# Mutations at the interface of a nanobody and a Chloroflexota transposase

Target, a transposase from Chloroflexota (possibly a single domain): MQTVADYWVEQGIEQGIEQGIEQGIEQGIAQGLQETVLDILSVRFDDVPLEIEEAVVAVDDVDRLRYLRRQAVLAVELDEFASLLMKE

Starting nanobody, numbered sequentially along the chain: EVQLVESGGGLVQAGGSLRLSCAASGFTVSEAYTYWYRQAPGKEREWVAAIFPNGLTGYADSVKGRFTISRDNSKNTVYLQMNSLKPEDTAVYYCNVDIKTSSGTFVDYWGQGTQVTVSS

Folding the sequences together gives this model.
């Protein structure tokens, strides 16, 4: 026999699952982009200072990360990329 | 509907060549930021090459001088010409595009990948 309390628990679980899936997808996209930015920098500039690595992994905005990925390809020097990374 | 279809992969002897294609529909490749990535079994995905709307190209050091990225706007297709192939080039190759939407934000799309196997 379902009670009113049972119904509200089921609704809360369903909402929690939906939010968890959405957050997981967004977090996964951001992590993948962070890894890609660092990959590009490392294969272009050989050594990526810890400060830059930490700053990249601190960026969680997907649009910002896509911009940074483009800049990782375009930058002539690592310092140029670092300046773009530290700007808000 | 945006779609990317990679093709041109296969089995080739070391020292050989392959030309990969990334055929696009639903957008214009000359306006997109296009990347090639690869992923070998048990390894993380790595960036290989890029071609941008202004014609700028970029390459990972491990492929520079051997791989050439290009595009044919009349066929709406991006190519990766791979020469002097080595066994360590064995991977699934993916094309990825970063496209500016009408709202000014960007969205990226991935193809399904094409297998390249280089035997010694």
């Amino acid at each position: 026999m379902q009670t009113v309390a049972d119904y509200w628990v089921e609704q809360g679980i369903e909402q929690g699952i939906e939010q968890g899936i959405e957050q997981g997808i967004e977090q996964g996209i951001a992590q993948g982009l962070q890894e890609t930015v660092l990959d590009i920098l490392s294969v272009r500039f050989d050594d990526v200072p810890l400060e830059i690595e930490e700053a990249v992994v601190a960026v969680d905005d997907v649009d910002r990360l896509r911009y940074l990925r483009r800049q990782a390809v375009l930058a002539v020097e690592l310092d140029e990329f670092a300046s773009l990374l530290m700007k808000e | 509907e945006v779609q990317l279809v990679e093709s041109g992969g296969g089995l080739v002897q070391a020292g050989g060549s392959l030309r990969l294609s990334c055929a696009a529909s639903g957008f214009t490749v000359s306006e997109a930021y296009t990347y090639w990535y690869r992923q070998a079994p048990g390894k993380e995905r790595e960036w290989v090459a890029a071609i941008f709307p202004n014609g700028l190209t970029g390459y990972a050091d491990s492929v520079k001088g051997r791989f050439t990225i290009s595009r044919d706007n009349s066929k709406n297709t991006v190519y990766l010409q791979m020469n002097s192939l080595k066994p360590e080039d064995t991977a699934v190759y993916y094309c990825n595009v970063d496209i500016k939407t009408s709202s000014g934000t960007f969205v990226d799309y991935w193809g399904q990948g094409t297998q390249v196997t280089v035997s010694s």

All structures and binding effects described here were predicted computationally, and none was measured in an experiment.

## CDR3 and CDR2 beside the target's Arg66 and Arg70

In round 1, with V107Y installed, the nanobody was predicted to be an inferior binder, and the starting design was kept. Val107 in CDR3 had only grazed target Arg66. The variant could not be placed on the target with confidence, so the cost of the larger side chain went unexplained.

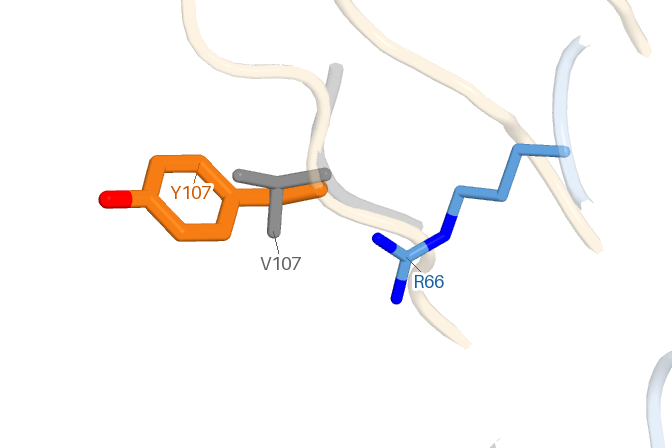
V107Y near target Arg66, with the variant laid onto the earlier pose (old side chain gray, new one orange, target residues blue). These views use one predicted model apiece and draw its polar contacts as dashes; a bond that most other predictions lack is treated as absent in the text.

Round 2 combined N54D in CDR2 with F106W and V107D in CDR3, and the modelled complex seemed about as tightly bound as before. Neither aspartate found a steady partner. Trp106 lay against target Arg70 as Phe106 had, but lacked its backbone hydrogen bond to target Arg66. The pose shifted, and binder Phe52 and Asp98 lost some packing. The mutations were not retained.

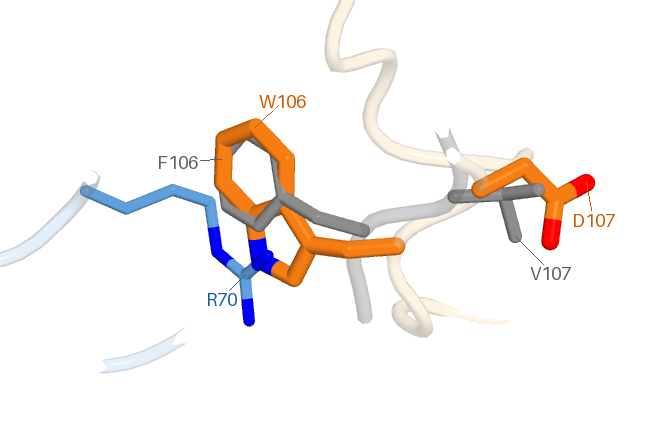
F106W and V107D with target Arg70, the old binder laid onto the new pose.

In round 3, the model suggested that F52A greatly enhanced recognition of the target. Phe52 in CDR2 had rested against target Arg70, Val73 and Leu74, whereas alanine only brushed the last two. Binder Tyr33 gained packing against target Leu74, and binder Asp98 moved its packing from target Arg66 to Arg70. Removing the ring may have let its neighbors settle more favorably. This variant became the best design so far.

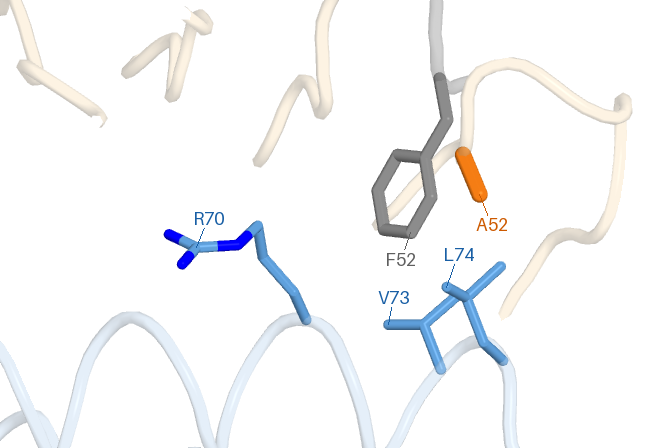
F52A with target Arg70, Val73 and Leu74.

## CDR1 and the surface around target Arg69 and Leu74

Round 4 introduced Y35N, L56M and F106N, and predicted binding moved sharply downward. Tyr35 in CDR1, Leu56 in CDR2 and Phe106 in CDR3 had packed against target Arg69, Leu74 and Arg70, respectively. No reliable pose emerged. Exchanging two rings for small polar amides probably removed useful packing, although no single mutation could be blamed.

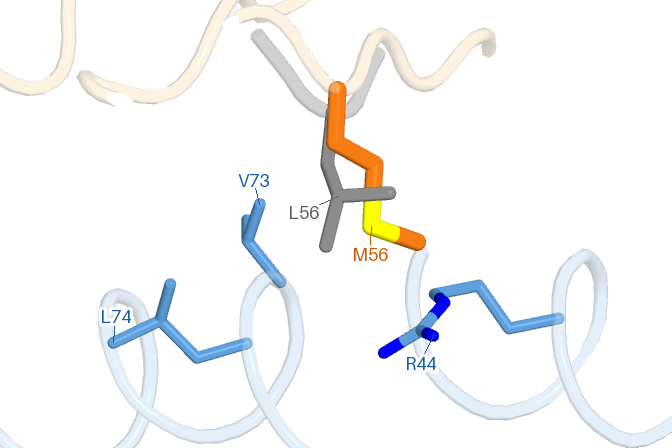
L56M laid onto the earlier pose, with target Arg44, Val73 and Leu74.

In round 5, Y35N, L56A and N96Y left the predicted hold on the target far looser than that of the best design so far. Besides shortening two packing residues, the set put a bulky ring in place of CDR3's Asn96, which had hydrogen-bonded to target Arg69. The pose was uncertain, and either lost packing or crowding near that arginine could have contributed.

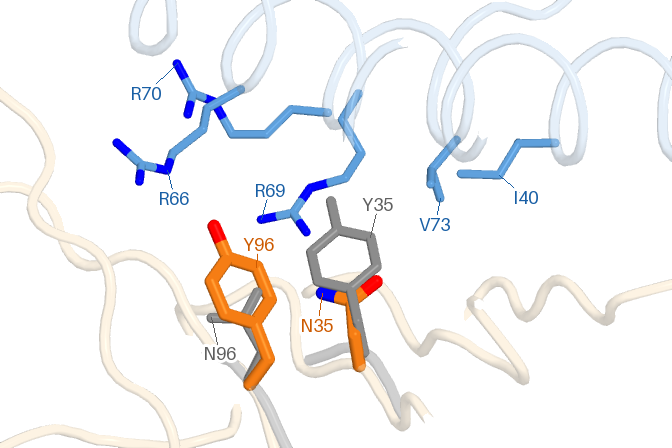
Y35N and N96Y laid onto the earlier pose, with target Ile40, Arg66, Arg69, Arg70 and Val73.

When edited by Y33P, Y35L and L56A in round 6, the nanobody was expected to bind much less strongly. Both CDR1 tyrosines were removed, including Tyr33, which had covered target Arg70 and Leu74. Proline also restricts the backbone and may have reshaped the loop, but there was no dependable structure in which to check this. The F52A variant remained the best design so far.

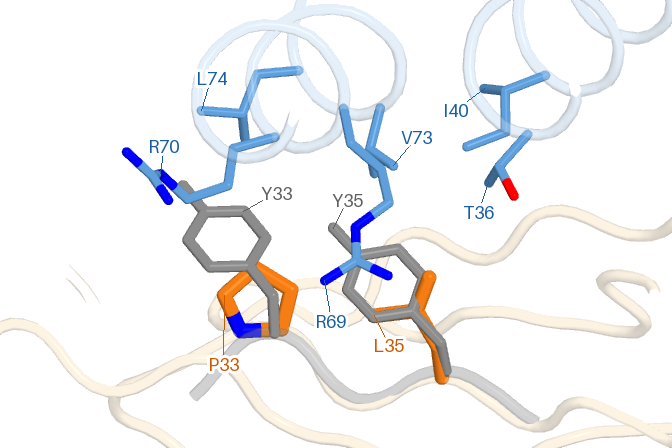
Y33P and Y35L laid onto the earlier pose, with target residues including Arg69, Arg70 and Leu74.

## Polar CDR3 contacts and the CDR2 flank

With D108Y installed in round 7, the nanobody was predicted to be a far inferior binder. Asp108 in CDR3 had packed against target Arg66 and formed a salt bridge with it. Neutral tyrosine cannot form that charge pair, and the variant had no well-defined pose. In this sequence background, apparently nothing made up for the loss.

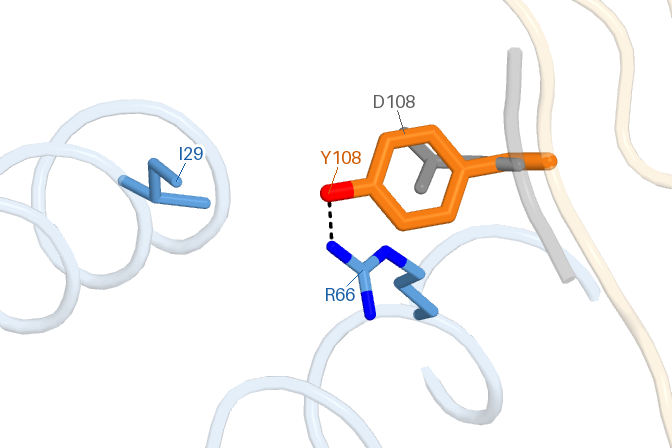
D108Y with target Ile29 and Arg66.

With A52F, N54D and F106W in round 8, the modelled complex seemed more loosely bound. The restored Phe52 lay against target Val73 and Leu74, Asp54 lost the asparagine's faint contact with Leu74, and Trp106 stayed on target Arg70. In the binder framework, Tyr37 lost a hydrogen bond to target Thr36, while Trp47 traded target Thr36 and Asp39 for Val43. These changes were consistent with bulk at position 52 disturbing the wider fit, though that mutation was not isolated here.

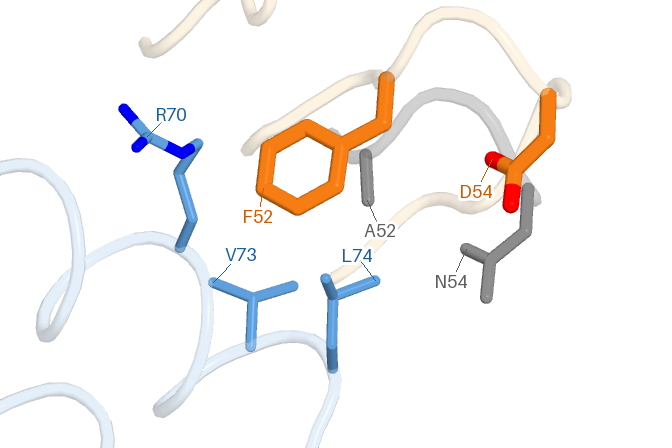
A52F and N54D with target Arg70, Val73 and Leu74.

For round 9, the model suggested that A32S, A52F and N54D severely hindered recognition. Ala32 in CDR1 had made no steady contact, and binder Ala52 and Asn54 had only skimmed the target. The returning ring may again have interfered, but these sparse contacts did not explain why the variant lacked any convincing pose.

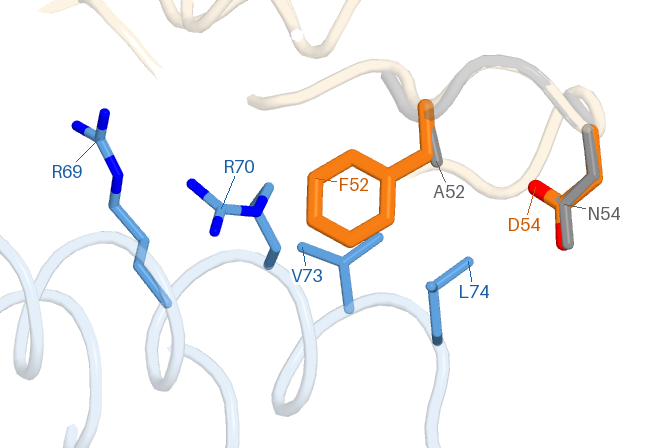
A52F and N54D laid onto the earlier pose, with target Arg69, Arg70, Val73 and Leu74.

Round 10 tested N96D alone, and predicted binding showed no clear movement either way. The hydrogen bond to target Arg69 became a salt bridge. Charged groups are costly to remove from water, which may have offset the added attraction. The best design so far still carried only F52A.

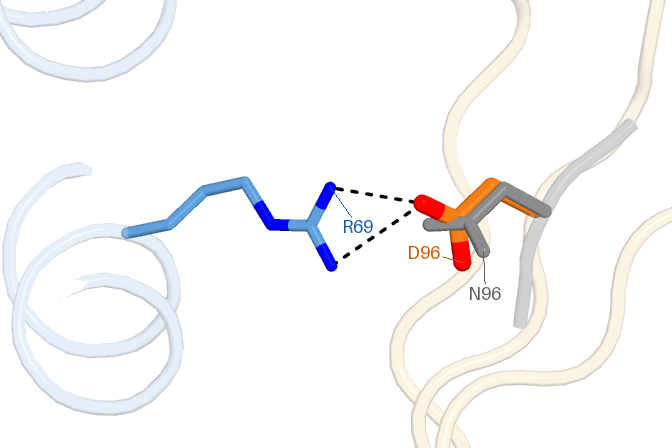
N96D with target Arg69.

In round 11, Y59G left the predicted hold on the target tighter, and it was carried forward. This CDR2 position made only marginal contact with target Val43, whether tyrosine or glycine. The contacts therefore did not explain the gain, although extra backbone freedom was one possibility.

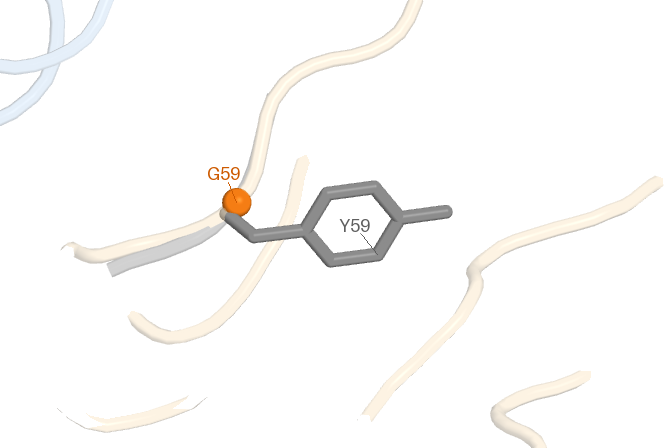
Y59G, with no target residue close enough to be drawn.

Once edited by A50V, F106L and D108Q in round 12, the nanobody was expected to bind much less strongly. Ala50 in CDR2 had lightly touched target Val73, and valine added bulk there. The other mutations removed the ring against target Arg70 and the charge paired with target Arg66. The pose was unreliable, and the three effects could not be separated.

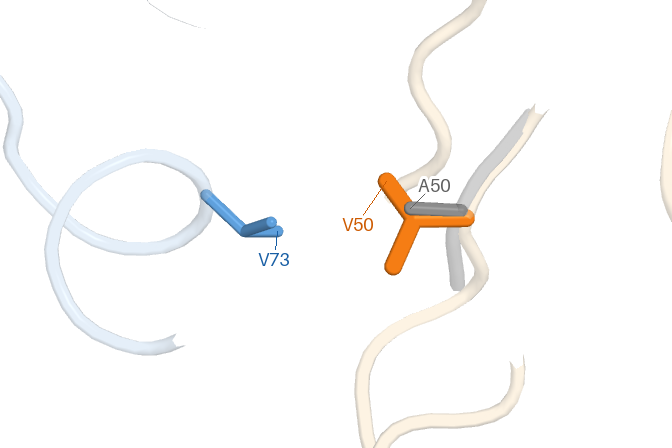
A50V laid onto the earlier pose, with target Val73.

## The surface spanning target Ile40, Arg69 and Val73

With Y35F, G58L and N96D installed in round 13, the nanobody was predicted to be a superior binder, and all three were retained. In a shifted pose, Phe35 kept the packing against target Arg69 and also reached target Ile40 and Val73. Leu58 in CDR2 met target Arg44 and Val73, where glycine had made no steady contact. Asp96 formed a salt bridge with target Arg69, and binder Leu56 moved from target Leu74 to Val73. Because N96D alone had changed little, the added hydrophobic packing was the likelier source of the gain.

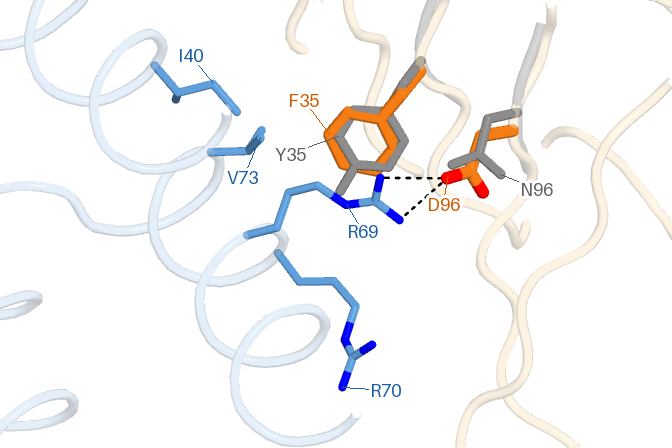
Y35F and N96D with target Ile40, Arg69, Arg70 and Val73.

With N54H, L58V and D98A in round 14, the modelled complex seemed far more loosely bound. Asp98 in CDR3 had formed salt bridges with target Arg69 and Arg70, which alanine could not replace. Valine also shortened the side chain reaching target Arg44 and Val73, while binder Asn54 had been peripheral. Loss of the charge was a plausible cause, but it was not tested alone and the pose was unresolved.

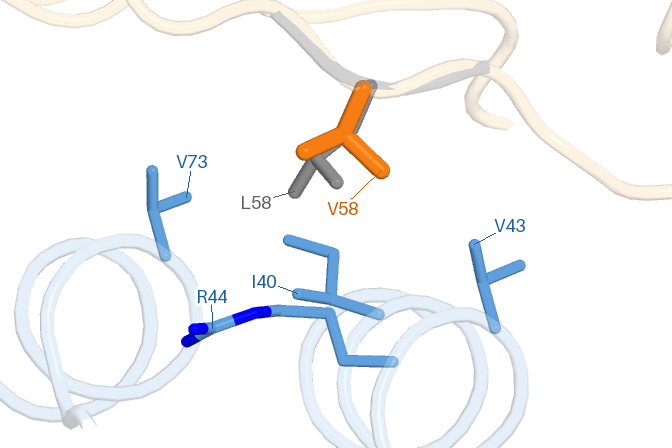
L58V laid onto the earlier pose, with target Ile40, Val43, Arg44 and Val73.

In round 15, the model suggested that L56F, D96P and D108N greatly hindered recognition. The set enlarged a side chain lying on target Val73 and removed the charges paired with target Arg69 and Arg66. No trustworthy pose remained. Since neutral asparagine had served at position 96, backbone strain from proline seemed a likelier problem there than lost charge.

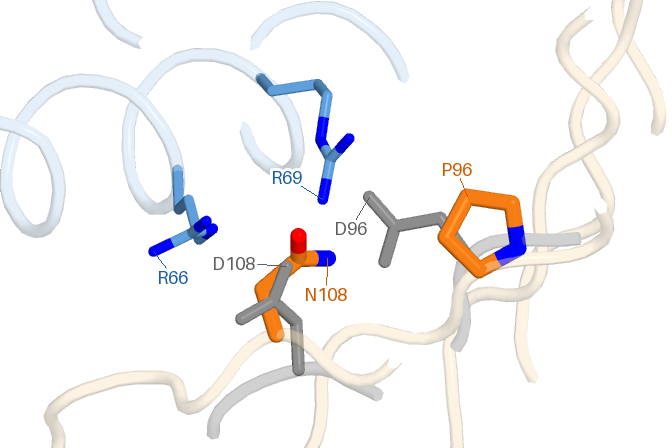
D96P and D108N laid onto the earlier pose, with target Arg66 and Arg69.

Round 16 brought in F35K, G59E and D96E, and the direction of predicted binding was steeply downward. Lysine put a positive charge where Phe35 had met target Ile40, Val73 and the likewise positive Arg69, probably a poor match. The glutamates replaced the binder's flexible Gly59 and lengthened its acidic side chain at position 96. The variant could not be positioned reliably.

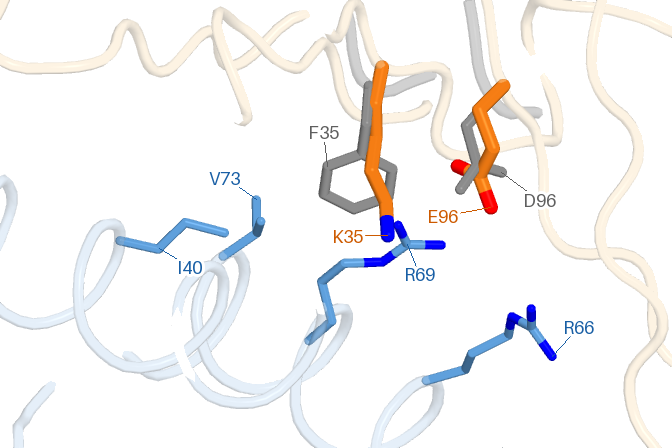
F35K and D96E laid onto the earlier pose, with target Ile40, Arg66, Arg69 and Val73.

In round 17, Y33W, F35E and L58Y left the predicted hold far looser. Larger side chains replaced binder Tyr33, on target Arg70 and Leu74, and binder Leu58, on target Arg44 and Val73. The pose was again uncertain. Both signs of charge at position 35 had now accompanied large losses, suggesting that its partly nonpolar surroundings disfavored charge, though neither was tested alone.

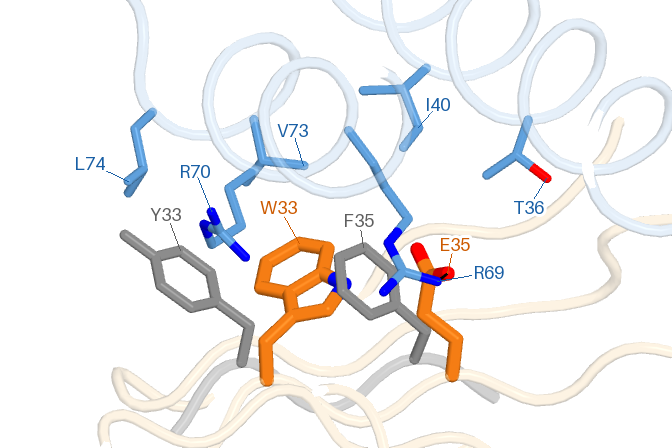
Y33W and F35E with target residues including Ile40, Arg69, Arg70, Val73 and Leu74.

## CDR3 and the target's arginine cluster

When edited by D96Q in round 18, the nanobody was expected to bind about as strongly, and Asp96 was kept. The salt bridge to target Arg69 became a hydrogen bond. As in round 10, a neutral polar partner appeared sufficient here.

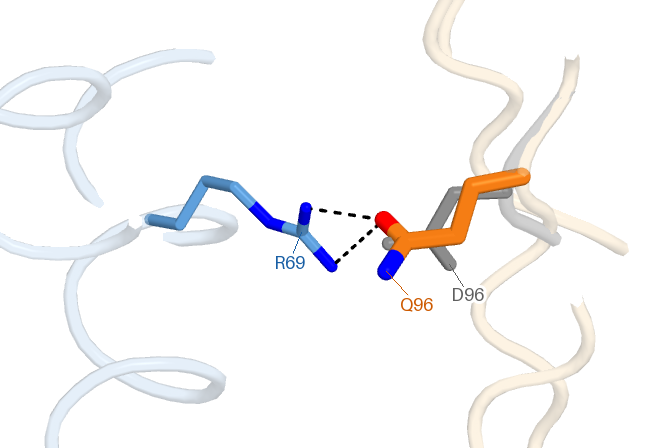
D96Q with target Arg69.

With Y33F, F106W and D108Y installed in round 19, the nanobody was predicted to be a superior binder, and the set was retained. Phe33 preserved the packing against target Arg70 and Leu74, and Trp106 that against Arg70. Tyr108 gave up the salt bridge to target Arg66 but still lay against it, and added a hydrogen bond to target Asp63. Binder Asp96 and Asp98 both gained salt bridges to target Arg66, while binder Leu56 lost its packing on target Val73. The new bridges may explain why Tyr108 was accommodated here but not in round 7, when position 96 was neutral. No single mutation could be credited.

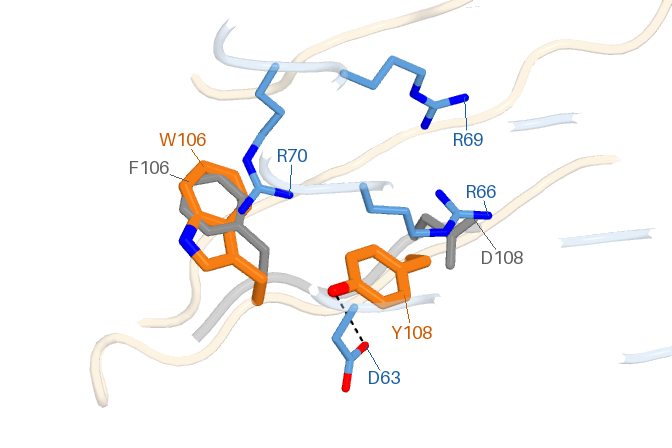
F106W and D108Y with target Asp63, Arg66, Arg69 and Arg70.

## The whole interface

The best design overall came from round 19 and carried Y33F, Y35F, F52A, G58L, Y59G, N96D, F106W and D108Y. Its interface was modelled with confidence, and its predicted binding was far better than that of the starting nanobody.

Final sequence: EVQLVESGGGLVQAGGSLRLSCAASGFTVSEAFTFWYRQAPGKEREWVAAIAPNGLTLGADSVKGRFTISRDNSKNTVYLQMNSLKPEDTAVYYCDVDIKTSSGTWVYYWGQGTQVTVSS

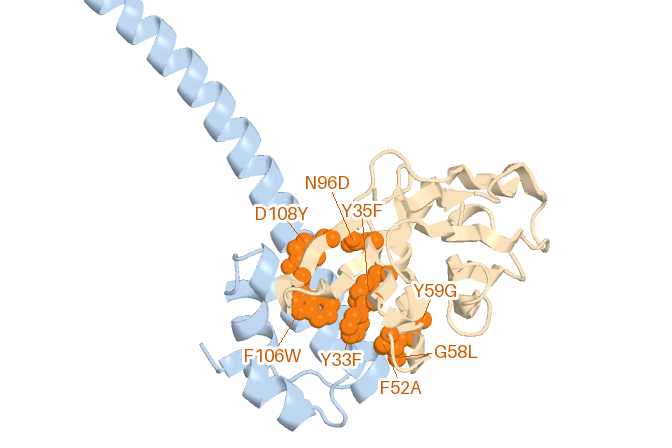
The whole final complex, with the target pale blue, the binder pale orange and the side chains that differ from the start as orange spheres.

The predictions favored a binder that met target Arg66, Arg69 and Arg70 with acidic side chains flanked by aromatic rings. Binder Asp98 paired with all three arginines and Asp96 with the first two, although amides at position 96 had done about as well in earlier backgrounds. Rings at binder positions 33 and 106 covered target Arg70. Position 108 suited aspartate, or tyrosine in a design where other acids engaged target Arg66.

On the adjoining surface, the predictions favored hydrophobic side chains, with binder Phe35 and Leu58 on target Val73 and binder Phe33 on target Leu74. The framework residues were never varied, but Tyr37 hydrogen-bonded to target Thr36 and Arg69, and Trp47 lay along the target helix from Thr36 to Val43. Small residues were preferred at binder positions 52 and 59, the only sites where a single mutation gave a gain.

The predictions argued against phenylalanine at binder position 52, tyrosine at 107, and leaving target Arg66 without an acidic partner. Less certainly, because these mutations came only in combinations, they also disfavored nonaromatic residues at binder positions 35 and 106, proline at 33 or 96, and loss of Asp98.